Client: The target is the transcriptional regulator MraZ from Alkaliphilus oremlandii: MFIGEYNHAVDTKGRVSIPAKFREELGEHFILTKGLDNCLFIYSSDEWGILENKLKQLPMTNKDARAFVRFFFSGASECELDSQGRIRIPANLREHALLEKEAIIIGVGTRVEIWSNVEWEKYNSDDNLSYDEIANKMAELGI

The starting minibinder is: DNEELLSPEQKEKYYQLALSVARELKRRGKPSVNILQESMFLLEEFDVPFSIVFRAHLEVMAEQ

Predicted structure:
């Protein structure tokens, strides 16, 4: 389970240090891909396998399912930590996340997310559907 | 597939939850593919099977 928020520098080669608390659970090889917003998702190999199996169950005859699968898999790349605990973020993914010199790295349970400072602040100020709203709906349904 | 482990009552409650979330995202003006993507990731945190989320998505997209 990934928990916490960290602010790390992105160097001129697009490398960012992964928080030490996340490294053991990520393992030696893990998956970096596009997030739904202007951010990046990181999955351990095990969690990526679970997600991949779930996505493969979507019917490819549906346009939204195809677009979702294409979006998620086309940006995915296998990563590993260097000797200093850093990853190099490919240029296309840095462009997607609008990363410059700083990255906000967060644990959100089953995955890690990487955000630019600007996009993280913007996301937190926007009116997004919240987990509190979902939890309220669950309570109303008796879940 | 997690859906196969659920009772019919649990399936119905999860289906109603997924409908509620998809309808709210639609009300907020989200494009259809974004509604699906957001529904699946939001509801994954509550262990709602993707198959249930997808069926709810189909119903909401067919509404008006």
């Amino acid at each position: 389970m990934f928990i916490g928020e960290y602010n790390h520098a992105v160097d001129t080669k697009g490398r960012v240090s992964i928080p030490a608390k996340f490294r053991e659970e990520l393992g030696e090889h893990f998956i970096l891909t596009k997030g739904l917003d202007n951010c990046l998702f990181i999955y351990s190999s095990d969690e990526w396998g679970i997600l991949e199996n779930k996505l493969k169950q979507l019917p490819m005859t549906n346009k939204d399912a195809r677009a979702f699968v294409r979006f998620f898999f086309s940006g995915a790349s296998e990563c590993e930590l260097d000797s200093q605990g850093r990853i190099r973020i490919p240029a296309n993914l840095r462009e997607h996340a609008l990363l410059e010199k700083e990255a906000i790295i967060i644990g959100v349970g089953t995955r890690v997310e990487i955000w630019s400072n600007v996009e993280w602040e913007k996301y937190n100020s926007d009116d997004n559907l919240s987990y509190d709203e979902i939890a309220n709906k669950m309570a109303e349904l008796g879940i | 597939d997690n859906e196969e482990l659920l009772s019919p009552e649990q399936k119905e409650k999860y289906y109603q939850l997924a409908l509620s979330v998809a309808r709210e995202l639609k009300r907020r003006g989200k494009p259809s593919v974004n509604i699906l993507q957001e529904s699946m990731f939001l509801l994954e945190e509550f262990d709602v099977p993707f198959s249930i989320v997808f069926r709810a998505h189909l119903e909401v997209m067919a509404e008006q």

Consultant: All structures and binding effects here come from a prediction model, not from laboratory measurement.

Client: What do the binder mutations Q16->K, R28->I, Q37->V and L43->F do together?

Consultant: Predicted binding is far weaker, so the start remains the reference, our running best. The model cannot place this variant reliably. Isoleucine cannot reproduce R28's salt bridge to target E133 or its hydrogen bond to the target's D127 backbone, but any of the mutations could contribute.

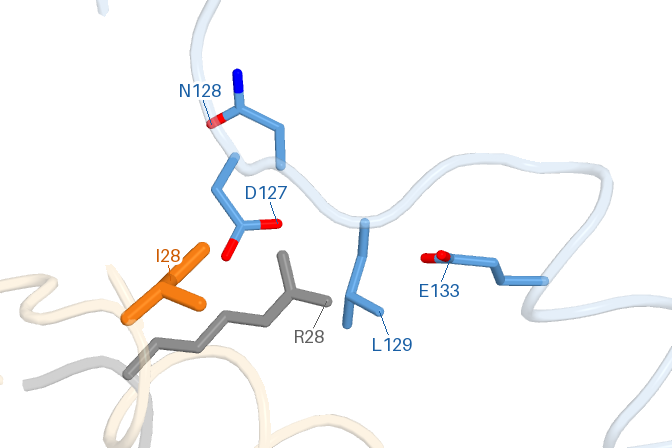
R28->I near target D127, L129 and E133, with the old side chain gray, the new orange and target residues blue. These views use one predicted model apiece and draw its polar contacts as dashes; the description keeps to bonds found in a majority of the models.

Client: What about E38->Y, in helix 2?

Consultant: Predicted binding is essentially unchanged, so E38 stays. Glutamate only grazes target L36, while tyrosine rests against it and hydrogen-bonds to target D37. Contacts lost elsewhere may offset that.

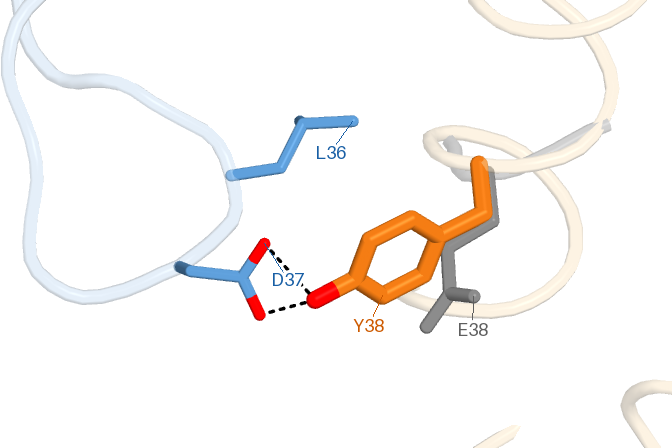
E38->Y beside target L36 and D37.

Client: And L42->F?

Consultant: It scores below the reference and is dropped. Both side chains meet target L129, Y131 and I134, so the larger, rigid ring may fit that hydrophobic patch less comfortably.

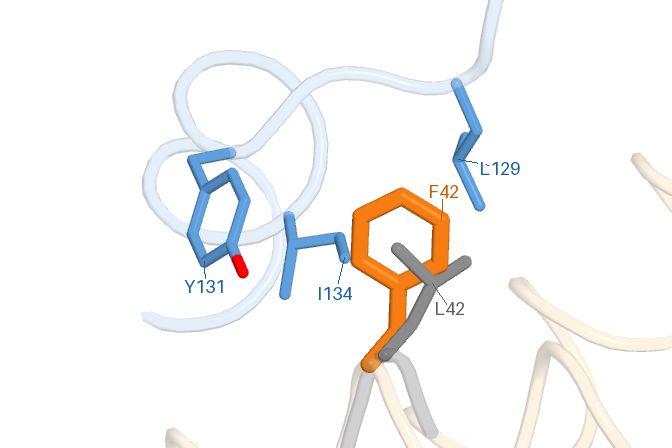
L42->F with target L129, Y131 and I134.

Client: How does Q37->M fare?

Consultant: Predicted binding is improved, making this the reference. Methionine keeps glutamine's contacts with target L36 and F68 and also reaches F71. A flexible, nonpolar side chain probably suits these greasy neighbours better than an amide.

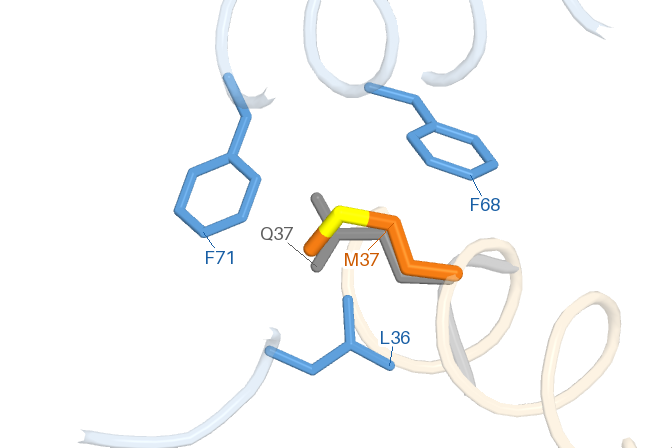
Q37->M with target L36, F68 and F71.

Client: Suppose L17->I, L25->M, F46->M and L58->N come together?

Consultant: That brings a large predicted loss, and none is kept. In helix 1, position 17 loses target I134 and K137; in helix 2, position 46 loses target A135. Binder N58 gains a hydrogen bond to target N62. Poorer packing along the target helix bearing I134 may be responsible, though no mutation is isolated.

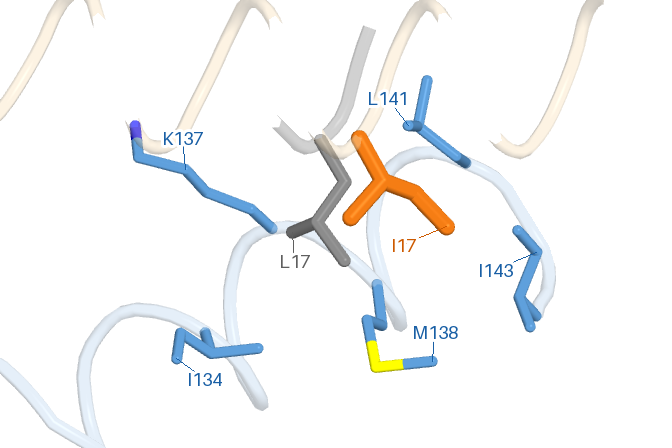
L17->I among target I134, K137, M138, L141 and I143.

Client: What happens with H57->F, in helix 3?

Consultant: Predicted binding is reduced, so the reference stands. Histidine hydrogen-bonds to target D64, whereas phenylalanine merely lies against it, plausibly leaving the carboxylate short of a polar partner.

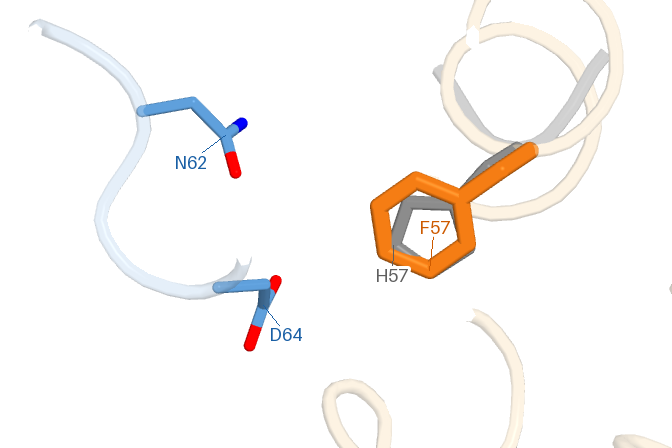
H57->F near target N62 and D64.

Client: And H57->Y?

Consultant: This also scores below the reference and is set aside. Tyrosine does hydrogen-bond to target D64, so losing that bond cannot explain both results. The bigger rings may shift nearby packing: binder V33 loses contact with target A67 here, and with D64 in the phenylalanine variant.

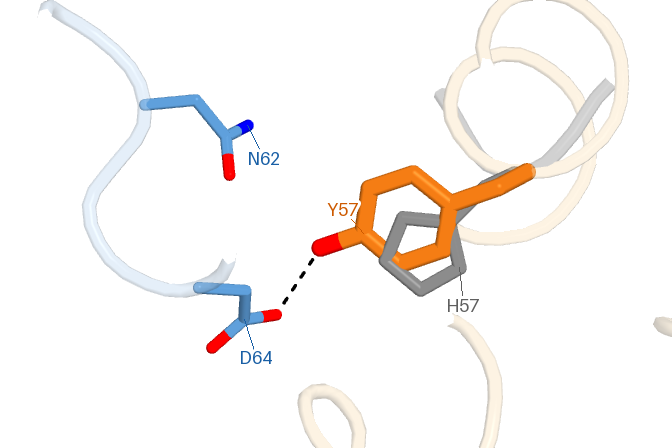
H57->Y near target N62 and D64.

Client: What does F50->L do, in the same helix?

Consultant: It scores about level, and the reference keeps F50. Phenylalanine touches target L51, K54 and L55; leucine touches K54 and L58. Binder M40 meanwhile switches from target L58 to L55, which may compensate.

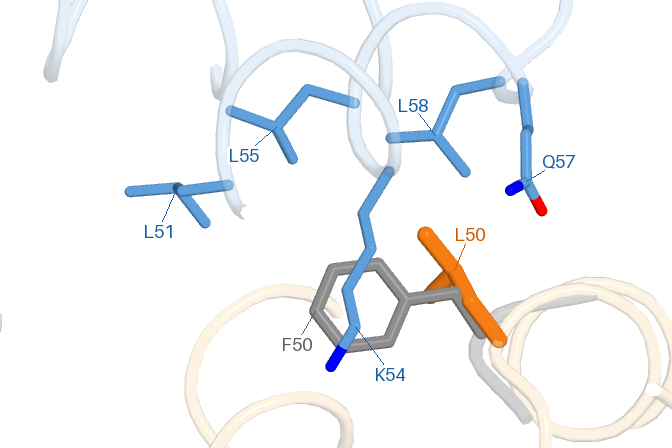
F50->L with target L51, K54, L55 and L58.

Client: How about V21->I, in helix 1?

Consultant: There is no clear predicted change, so V21 stays. Isoleucine sits against target L129 and I134, which valine only brushes, but binder E24 and L42 lose touch with L129. Packing seems to be redistributed.

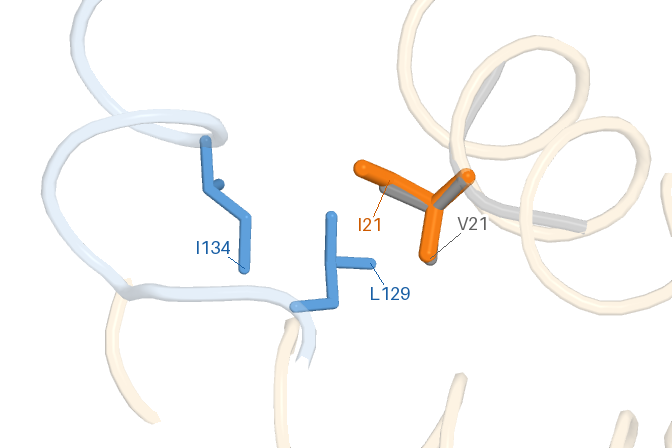
V21->I beside target L129 and I134.

Client: And Y14->F?

Consultant: Predicted binding is about the same, and Y14 remains. Either ring leans on target I143, suggesting that the hydroxyl matters little.

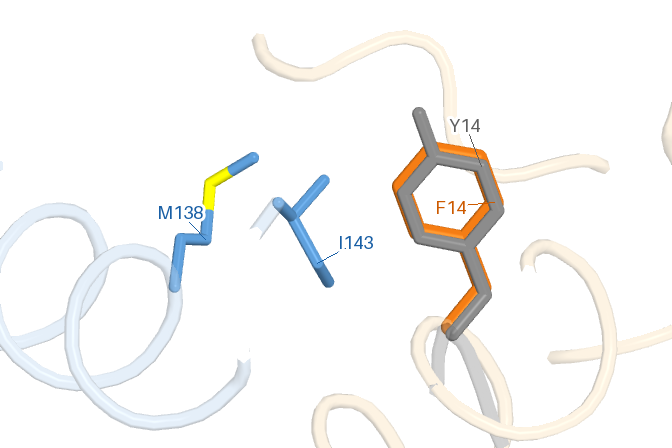
Y14->F near target M138 and I143.

Client: What about F54->Y?

Consultant: Predicted binding is weaker, so F54 stays. Both rings contact target L58, P59 and N62, so those contacts don't explain it. Burying a hydroxyl without a partner is one possible cost.

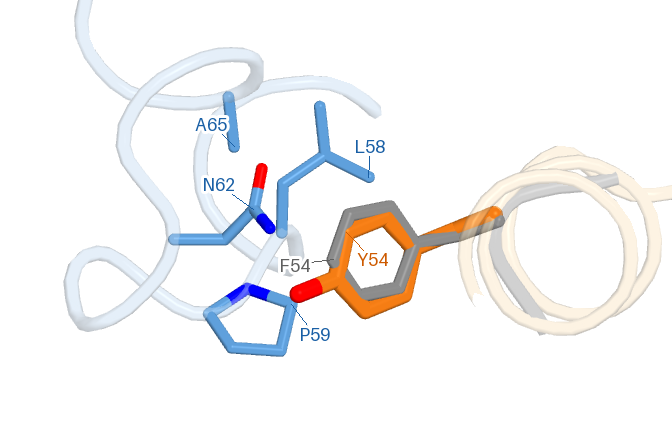
F54->Y with target L58, P59, N62 and A65.

Client: What comes of V33->E, M37->F, F41->Y and E44->N, all in helix 2?

Consultant: The variant scores far below the reference and is discarded. E33 puts negative charge beside target D64. Y41 loses target L51 and brings a hydroxyl among target F41, F68 and F72. N44 replaces the salt bridge to target K54 with a hydrogen bond, while the bulkier F37 additionally reaches target A67. Charge repulsion and buried polarity are plausible causes, but their effects can't be separated.

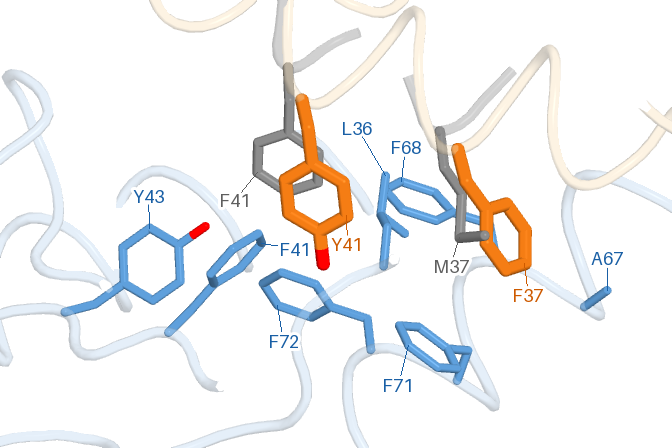
F41->Y and M37->F among target L36, F41, F68, F71 and F72.

Client: And Y14->F, E44->G, F50->L and L58->E?

Consultant: Predicted binding is roughly unchanged, leaving the reference in place. F14 still meets target I143, L50 again meets target K54 and L58, and binder position 58 still only skims target N62. Glycine removes the salt bridge to target K54, which therefore looks dispensable in this combination.

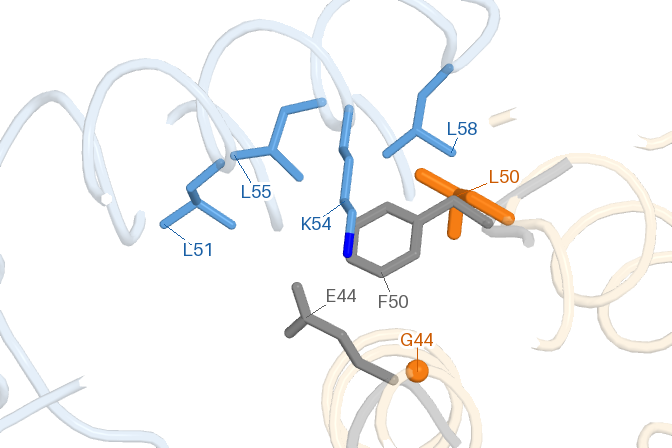
F50->L and E44->G near target L51, K54, L55 and L58.

Client: What about N34->K, M40->I, F50->L and H57->Y?

Consultant: Predicted binding is stronger, and all four enter the reference. N34 has no stable target contact, but the longer lysine hydrogen-bonds to the backbone of target L36. I40 retains target L58 and F68, L50 shifts as before, and Y57 hydrogen-bonds to target D64. Alone, F50->L is neutral and H57->Y is a predicted loss, so the gain presumably comes from K34, I40 or the way the mutations combine.

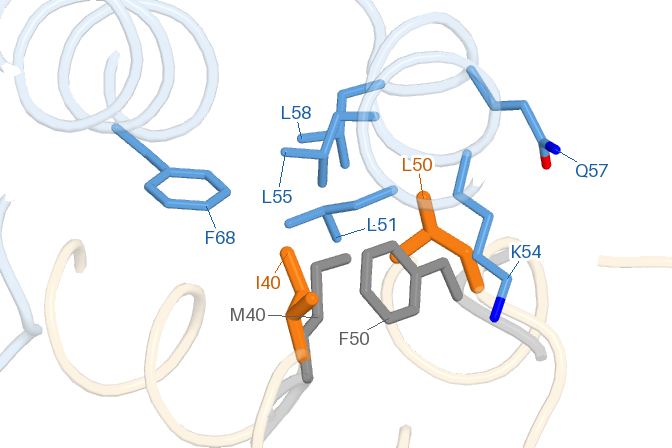
F50->L and M40->I with target K54, L55, L58 and F68.

Client: How does M37->A compare?

Consultant: It gives a slight predicted gain and is carried forward. Alanine still touches target L36 and F68 but gives up F71, so reaching F71 appears unnecessary here. Methionine and alanine are both nonpolar and favor helices, which may matter more than length.

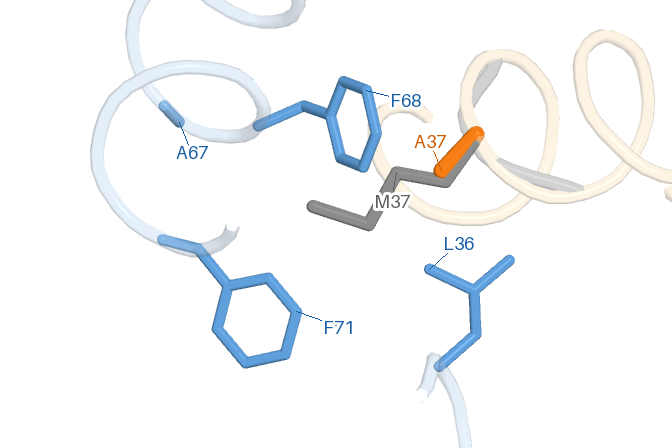
M37->A with target L36, F68 and F71.

Client: And L25->M, V33->Y, K34->Q and L42->A?

Consultant: Predicted binding is reduced, and the reference holds. M25 keeps target L129 and Y33 adds target A67. However, Q34 loses the hydrogen bond to target L36, and A42 leaves target L129 and Y131, scarcely reaching I134. Either loss could matter; neither is tested alone.

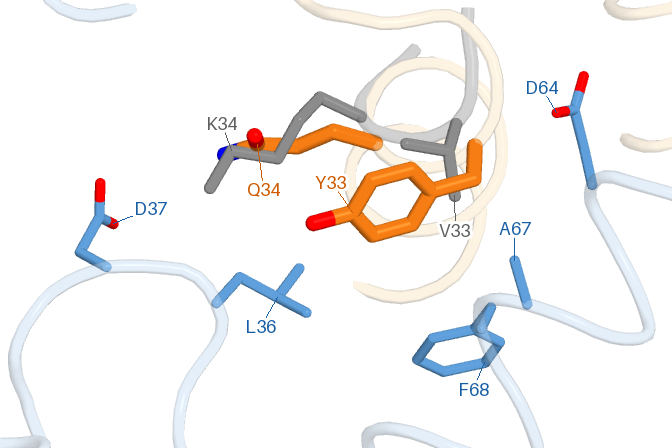
V33->Y and K34->Q near target L36, D64, A67 and F68.

Client: What about R28->E, V33->H, L36->E and F46->Q?

Consultant: The predicted loss is large, with no dependable placement of the binder, so none is kept. In the reference, R28 forms salt bridges with target D127 and E133, while binder V33 and L36 sit against target D64, so the new glutamates could be repelled. Glutamine also replaces a ring nestled against target Y131, I134, A135 and M138. These explanations rest only on the old contacts.

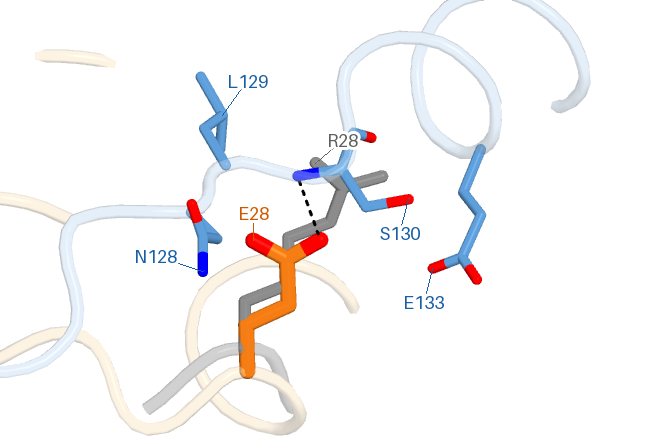
R28->E near target N128, L129 and E133, with the old binder overlaid on the new pose.

Client: Which design is best overall?

Consultant: The one carrying N34->K, Q37->A, M40->I, F50->L and H57->Y. It scores far above the start, with a confidently predicted interface.

Its sequence is: DNEELLSPEQKEKYYQLALSVARELKRRGKPSVKILAESIFLLEEFDVPLSIVFRAYLEVMAEQ

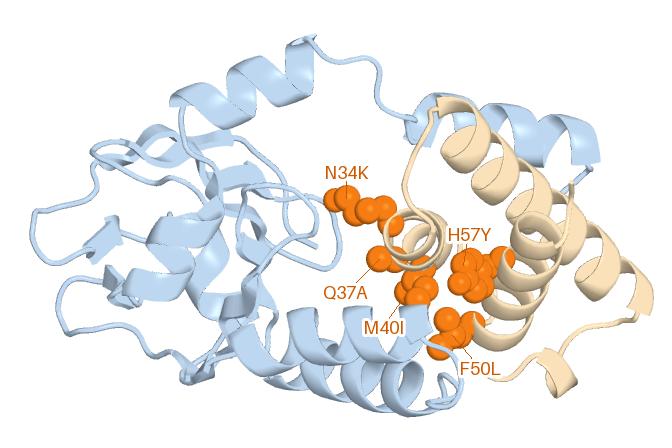
The final complex, with the target pale blue, the binder pale orange and side chains that differ from the start as orange spheres.

Client: So what does this target want from a binder?

Consultant: The predictions favor well-fitted hydrophobic side chains. Binder F41 sits among the target's F41, F68 and F72; binder L17, L42 and F46 cover the surface around target I134; and binder F54 lies on target L58 and P59. Position 37 does well with alanine or methionine, while 14, 21 and 50 tolerate conservative swaps.

Around that packing, the favored design has R28 facing target D127 and E133, K34 reaching the target backbone, and S32 and Y57 hydrogen-bonding to target D64. Support for R28, K34 and Y57 comes only from combined mutations, and S32 is never varied.

The predictions disfavor phenylalanine at binder position 42, tyrosine at 54, and a larger ring at 57 on its own. Less certainly, they argue against acidic residues at 28, 33 or 36, beside the target's own acids, and against added polarity at 41 or 46.